Stepwise mutation of a minibinder against a Geobacteraceae ferritin

The target is ferritin from Geobacteraceae.

Target sequence: MDGLREQSLLFLDVNARIEALCAELYHFYSRVFSYNGDVSRLWQKTAMEEENHQMQIQMAMRLSDAIEDVLPDGLSVAYSIHQKLHRLVAGVRNNPPDLVTALKKSIEMEERMAFLHVESSVKFKDESIKRMFEALRGADRGHITALKRQLAIETLALTEMDE

Starting binder sequence: DDDDDDKENFLEILELFFELAIQEAKRRARRNGDDAEEILEELQQKRQWFRRALRRFKNGSDDDFSDFIFHAMKNLMRFVDKIVG

Computed backbone of the complex, before any changes:
Amino acid sequence: MDGLREQSLLFLDVNARIEALCAELYHFYSRVFSYNGDVSRLWQKTAMEEENHQMQIQMAMRLSDAIEDVLPDGLSVAYSIHQKLHRLVAGVRNNPPDLVTALKKSIEMEERMAFLHVESSVKFKDESIKRMFEALRGADRGHITALKRQLAIETLALTEMDE
Amino acid sequence: DDDDDDKENFLEILELFFELAIQEAKRRARRNGDDAEEILEELQQKRQWFRRALRRFKNGSDDDFSDFIFHAMKNLMRFVDKIVG
């Protein structure tokens, strides 16, 4: 019982750290690409939403009294995503990508978070935690849609420059 | 619209956290005999304030919504720390 609660709290903490790293990535991209107002505003808005998601997970950790549901294999997946994102953030600071690559990487990270949130929503029995992860998945889908729309705009703009 | 769905998701989660915070404040009052009545009154006043503010944002511009939610969540987190600390 206590061991499962500790693992569940670790799992939520790693999820919160993933959201924080995504916010850091998106704030960085917003600054690097500030010459493009539309894309910079998209990343800034998305970054603030990821900070809100971090706080939602932290709030759930403080308030939910039934957090004894997550199996250890869910934790290893979350650590893997966290490690990948941590390295991506460090890497882009040293070698900022071009705009299209940054958009593609943002979409990839959102897709990984959406996968993690779906797995989390089915693994927890606590209804508060399940509803939280379902809402996070909905937000991930919104982010993916907006980023893909922007990627299409920027890709089309490059094609029209060659004409 | 996807933006309207995102606002509804935030509204549902915010209400969920207020319900959980109210339940925790009541549990603390039963355990300790503390001034939970003042904490409950403040929490219910904050909940009503957020409900009115969110109605205005549902009818208004999206530009300030994420910023409002960010500061509202920080304020609520500080208050929740008083409840569970």

All structures and binding outcomes described here are computed predictions, and none has been tested by experiment.

Step 1 introduces K74R and V80Q, and computed binding goes down sharply. In the starting design, K74 on binder helix 3 lies against target M55, while V80 sits among target M59, R62 and L63. The mutant cannot be placed reliably on the target. A polar amide in the largely nonpolar site of V80 is a plausible cause, although the mutations are not separated. The starting design remains the current lead.

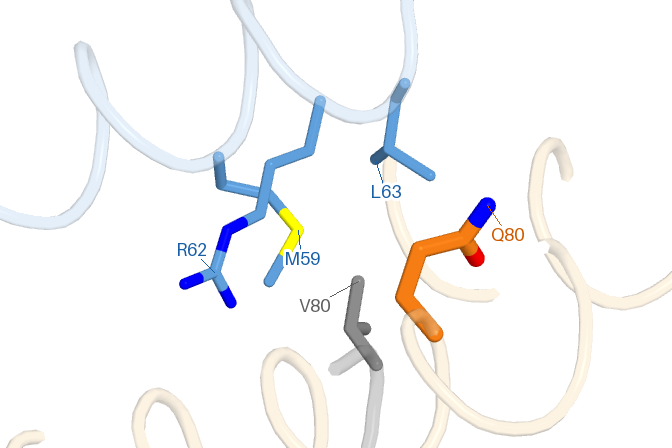
V80Q near target M59, R62 and L63, with the old side chain in gray, the new one in orange and target residues in blue. These views use one predicted model apiece and draw its polar contacts as dashes; the text follows the consensus of the predictions, so the two can differ.

Step 2 combines Q23R with M73N and is predicted to be beneficial. On binder helix 1, Q23 has no consistent partner, whereas R23 forms a salt bridge with target loop residue D126. On helix 3, N73 retains the methionine's contacts with target M55 and Q56, reaches M59 and hydrogen-bonds to N52. Elsewhere, binder N9 gains a hydrogen bond to the target G138 backbone, while binder L16 and F17 lose some packing. Both new side chains find complementary polar partners, so either could account for the gain. Both are carried forward.

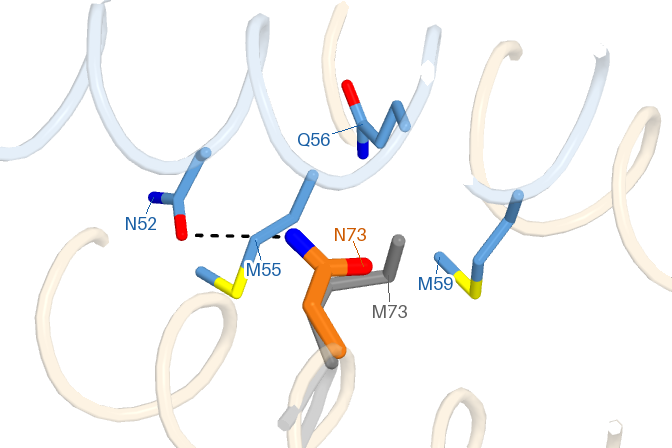
M73N with target N52, M55, Q56 and M59.

Step 3, F10K with F17R, gives a much poorer predicted binder. In the current lead, these helix 1 phenylalanines cover separate patches: F10 meets target E49, N52 and H53, and F17 meets target M59 and L63. No dependable binding mode emerges for the mutant, and it is discarded. Burying a charge against methionine and leucine is probably costly, but the lysine may also contribute.

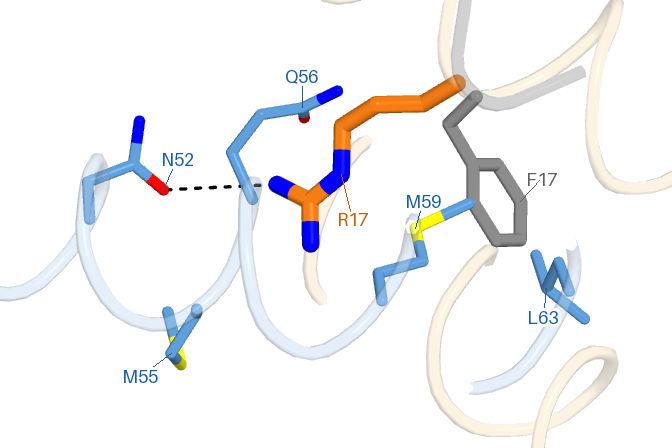
F17R with target N52, M55, Q56, M59 and L63.

In step 4, R27M and L76Y are computed to be strongly unfavorable. M27 on binder helix 1 touches target D65 and A66 but cannot reproduce the arginine's salt bridge to D65. On helix 3, Y76 rests against target M59, which the leucine only grazes. Binder F10 loses contact with target E49 and H53, as does binder I83 with target L63. The missing charge pair, the bulk of tyrosine or both may outweigh new hydrogen bonds to the target A66 backbone. Neither mutation is kept.

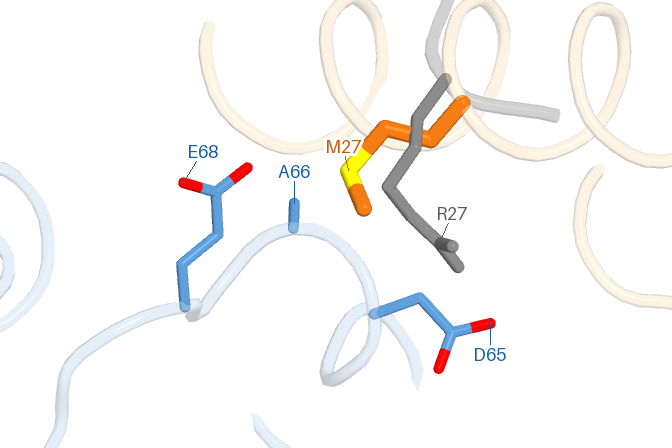
R27M with target D65, A66 and E68.

Step 5 tests I83E alone, which is predicted to be highly deleterious. I83 on binder helix 3 makes a hydrophobic contact with target L63, and with glutamate there the complex is no longer modelled with confidence. A carboxylate is presumably a poor neighbor for leucine, although an effect on the binder's own fold cannot be excluded. I83 is retained.

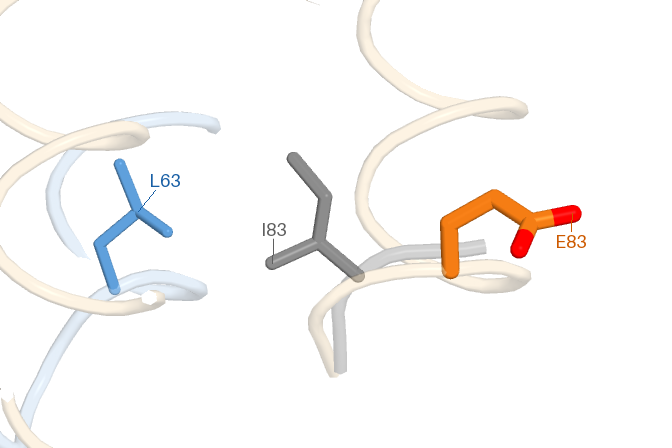
I83E beside target L63.

Step 6 pairs L76E with V80W, and the result is far inferior by the score. Binder L76 lies at the edge of target M59, and V80 fits against target M59, R62 and L63. The mutant's position on the target is too uncertain for its contacts to be read. Glutamate brings charge to a nonpolar patch, and tryptophan may be too large for a site that holds valine, so either could be responsible. The current lead is unchanged.

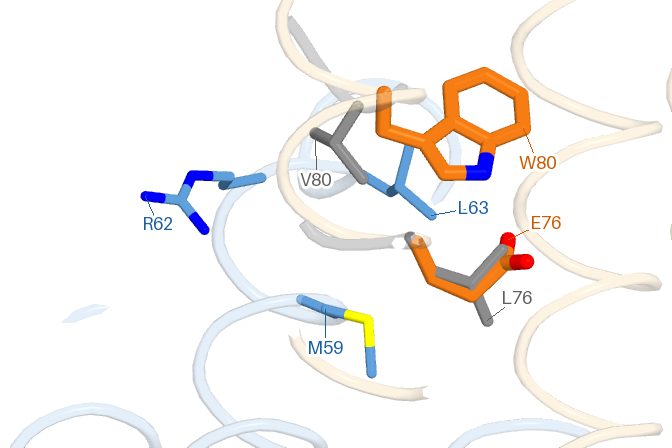
V80W and L76E with target M59, R62 and L63.

With E24N and L76Q in step 7, computed binding goes down. On binder helix 1, N24 keeps the contact with target L63, adds a hydrogen bond to its backbone and removes a negative charge from beside target D65. Binder Q76 lies against target M59. The changes at position 24 look helpful, but binder D2, N9 and F10 lose their respective contacts with target T145, G138 and N52. A polar residue at 76 may disturb how the binder sits, though the pair does not establish this. Both mutations are dropped.

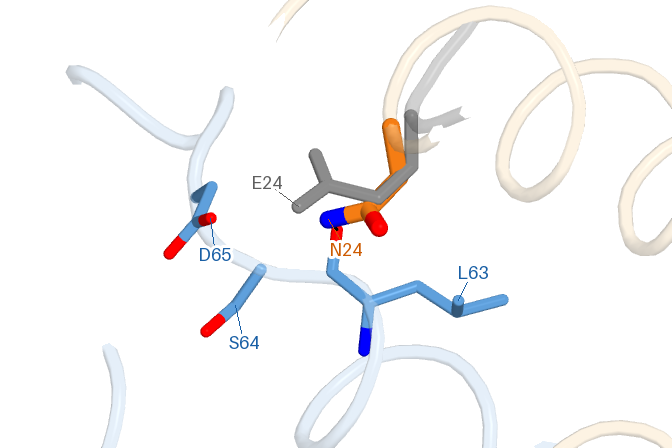
E24N with target L63, S64 and D65.

Step 8 makes the single mutation F17L and yields a better predicted binder. The phenylalanine contacts target M59 and L63, whereas the leucine settles among target Q56, M59 and A60. Nearby, binder I13 gains contact with target M132 and binder L16 with target S128, while some outlying interactions lapse, including the hydrogen bond from binder S66 to target E49. A smaller side chain that is still hydrophobic appears to let helix 1 fit more closely against the target helices. This variant becomes the current lead.

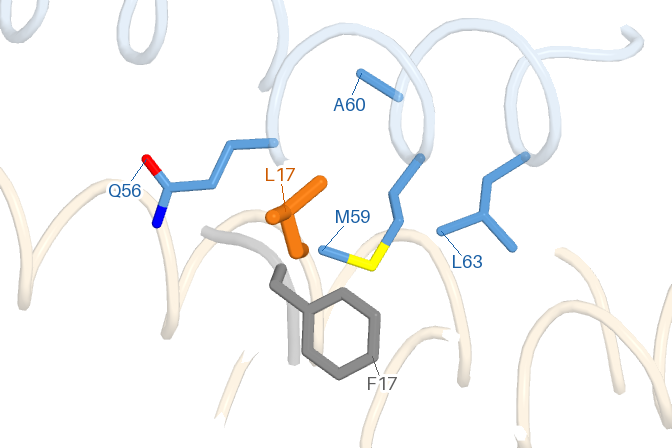
F17L with target Q56, M59, A60 and L63.

Step 9, F10Q, is predicted to be neutral. The binder's aromatic ring lies across target E49, N52 and H53, and the glutamine replaces that packing with hydrogen bonds to target H53 and Q56. On this polar surface, the two kinds of interaction seem to be worth about the same. The current lead keeps F10.

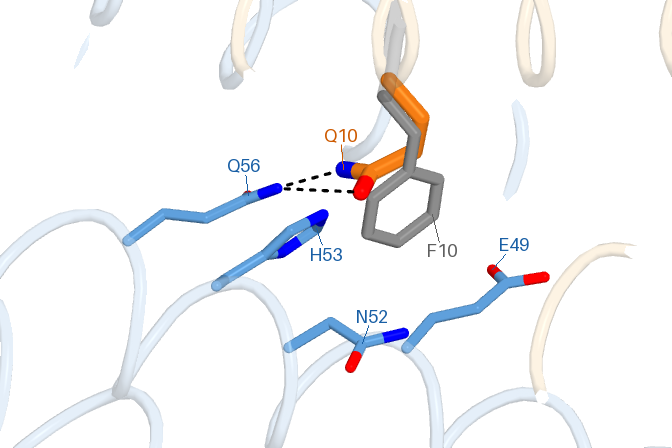
F10Q with target E49, N52, H53 and Q56.

Step 10 introduces D2S and S66E, leaving computed binding essentially level. Near the binder's N terminus, the salt bridge from D2 to target R149 gives way to a glancing contact with target G142. On helix 3, E66 preserves the serine's interactions with target M48 and N52 and forms a salt bridge with K45, but it also approaches the like charge of target E49. Binder E19 gains a salt bridge to target R131. The electrostatic gains and losses may cancel, and neither mutation is adopted.

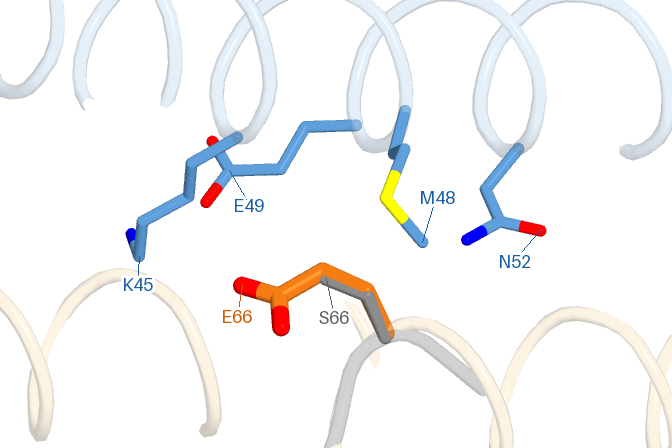
S66E with target K45, M48, E49 and N52.

In step 11, L14F with E24A is computed to be favorable. Position 14 on binder helix 1 only brushes target Q56, as either leucine or phenylalanine. A24 gives up most of the glutamate's contact with target L63 but removes the charge next to target D65. Binder R27 gains a hydrogen bond to the L63 backbone, and binder F10 and E12 reach target Q56 and A135, respectively. Relief of repulsion is a reasonable explanation, although a contribution from F14 cannot be ruled out. Both mutations enter the current lead.

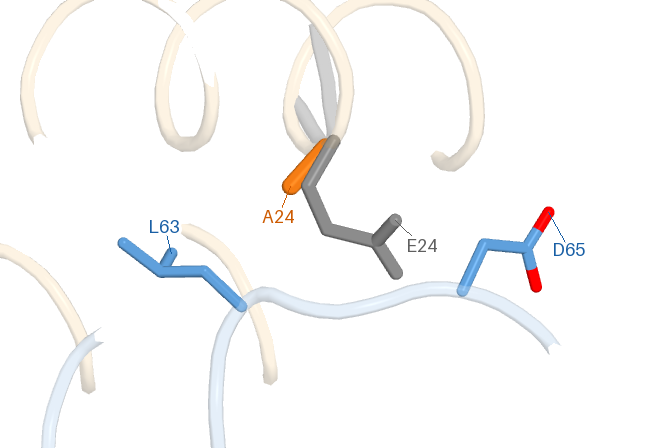
E24A with target L63 and D65.

Step 12 combines D2Q and N9Q, and the variant is equivalent by the score. Binder Q2 exchanges the aspartate's contact with target T145 and salt bridge to R149 for a hydrogen bond to the G142 backbone. Binder Q9 keeps the hydrogen bond to the target G138 backbone and adds one to that of A139, but leaves A135. This end of helix 1 apparently accepts alternative polar arrangements. The current lead stands.

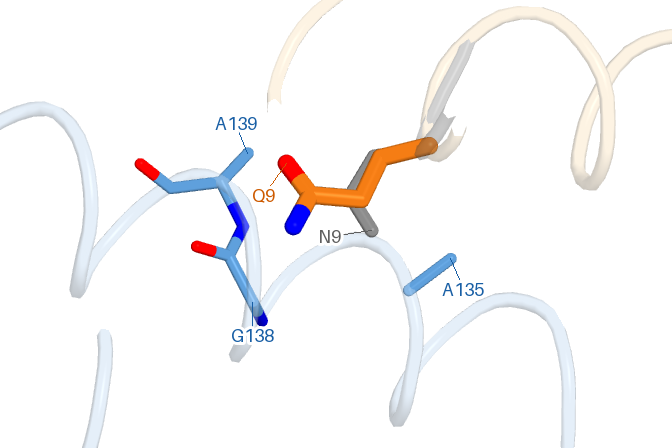
N9Q with target A135, G138 and A139.

Step 13, D67E, has no appreciable effect on computed binding. Either acidic side chain at this helix 3 position makes only marginal contact with target M48, so the added methylene probably has little to engage. Binder F10 and E12 lose their contacts with target Q56 and A135 at no evident cost. D67 stays.

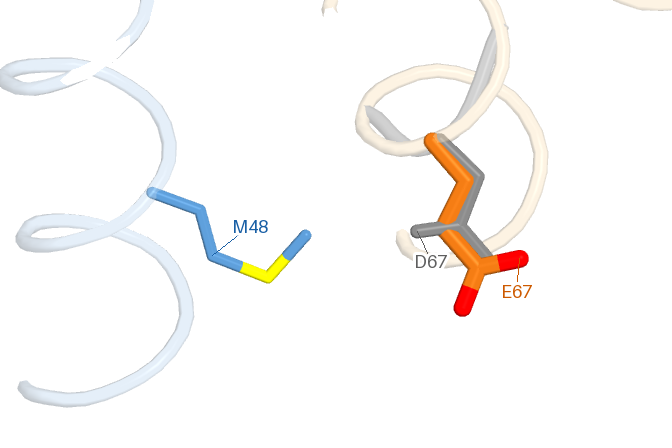
D67E beside target M48.

Step 14 introduces A24F and K74R, a combination predicted to be neutral. Binder F24 makes fuller contact than alanine, covering target L63 and D65, while R74 engages target M55 less than lysine does. Binder R27 loses its salt bridge to target D65 and moves its hydrogen bond from the L63 backbone to that of D65. The added packing may simply offset these losses, and the pair is not kept. The tolerance of K74R here suggests that V80Q is the more damaging mutation in step 1, although the backgrounds differ.

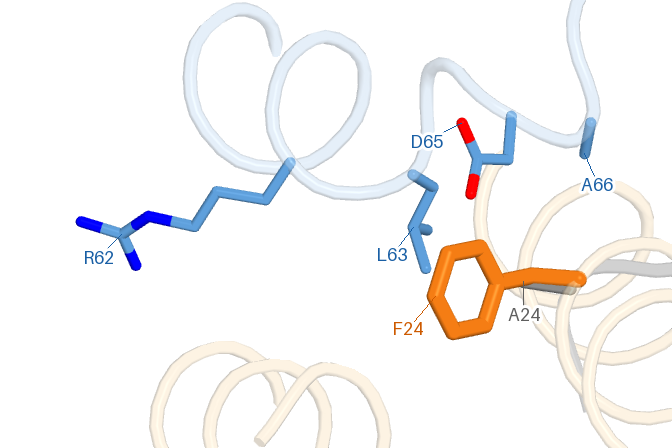
A24F with target R62, L63, D65 and A66.

Step 15 tests L76T, which is inferior by the score. Both side chains contact target M59, but with threonine in place, binder F10 and N73 no longer lie against target Q56. The shorter, more polar, β-branched residue may support helix 3 less well and so alter neighboring contacts. This isolated mutation fits the declines seen when tyrosine, glutamate or glutamine replaces L76 as part of a pair. Leucine is retained.

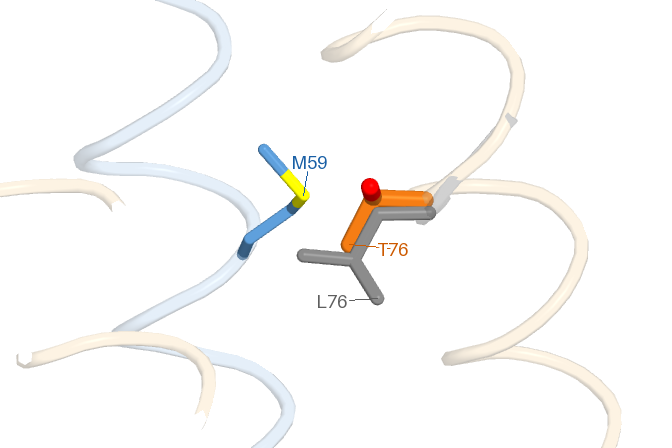
L76T beside target M59.

In step 16, A21V with F70V is predicted to be deleterious. Binder position 21 touches target L63 with either side chain. On helix 3, F70 rests on target M55, whereas V70 loses that contact and only skims target N52. Binder F10 also loses contact with N52, and binder R27 loses its hydrogen bond to target L63 and salt bridge to D65. Removing the ring may uncover M55, and the larger residue at 21 may displace R27 from the target loop; the effects are not separable. The variant is set aside.

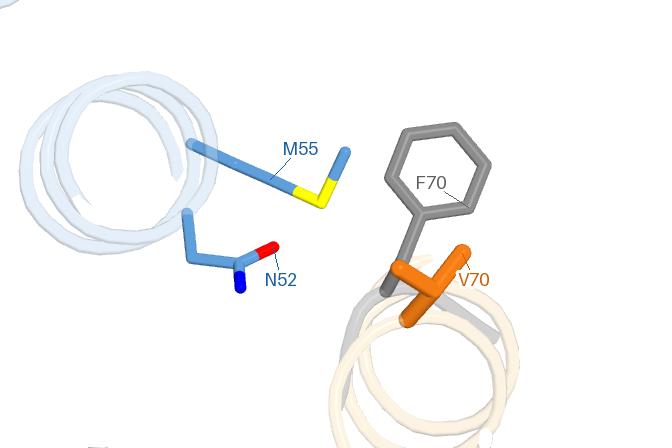
F70V with target N52 and M55.

Step 17 pairs F10Q with S66N, and computed binding goes up. Binder Q10 trades broad aromatic contact for a hydrogen bond to target Q56. Where S66 makes only slight contact with target M48 and N52, binder N66 lies against M48 and hydrogen-bonds to N52 through its own backbone. Binder N9 gains a hydrogen bond to the target A135 backbone, while helix 1 loses some other packing. Because F10Q alone is neutral in step 9, S66N or the combination may supply the gain, but the current lead has changed in between. Both mutations are kept.

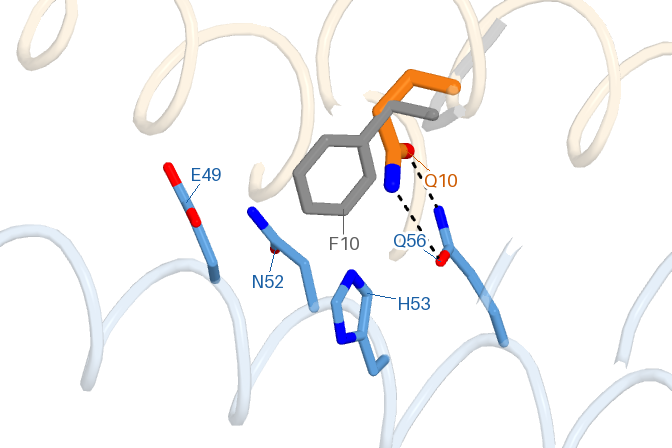
F10Q shown among target E49, N52, H53 and Q56.

The design from step 17 is the best overall. It carries F10Q, L14F, F17L, Q23R, E24A, S66N and M73N, has a confidently modelled interface, and is a far better predicted binder than the starting design.

Final binder sequence: DDDDDDKENQLEIFELLFELAIRAAKRRARRNGDDAEEILEELQQKRQWFRRALRRFKNGSDDDFNDFIFHANKNLMRFVDKIVG

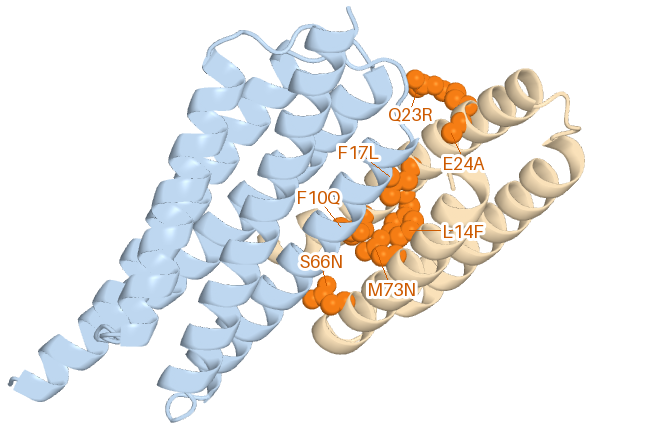
The whole final complex, with the target in pale blue, the binder in pale orange and side chains that differ from the start as orange spheres.

For this target, the predictions favor a closely fitted hydrophobic center over target M55, M59, A60 and L63, supplied by binder L17, L20, A21, F70, L76, M77 and V80. Single mutations support leucine over phenylalanine at 17, leucine over threonine at 76, and isoleucine over glutamate at nearby 83. The evidence for a small residue at 21, an aromatic ring at 70 and valine at 80 comes only from paired mutations, and L20 and M77 are untested.

Around that center, the favored design places amides at binder positions 10, 66 and 73, near target M48, N52 and Q56. Its arginines at 23 and 27 face the acidic target loop residues D65 and D126, position 24 is uncharged, and D81 pairs with target R62. Binder positions 2, 9 and 67 tolerate the polar alternatives tried. The predictions argue against adding charge, polarity or much bulk at the hydrophobic positions, giving up the salt bridge to target D65 without compensation, or placing an acidic side chain beside that aspartate.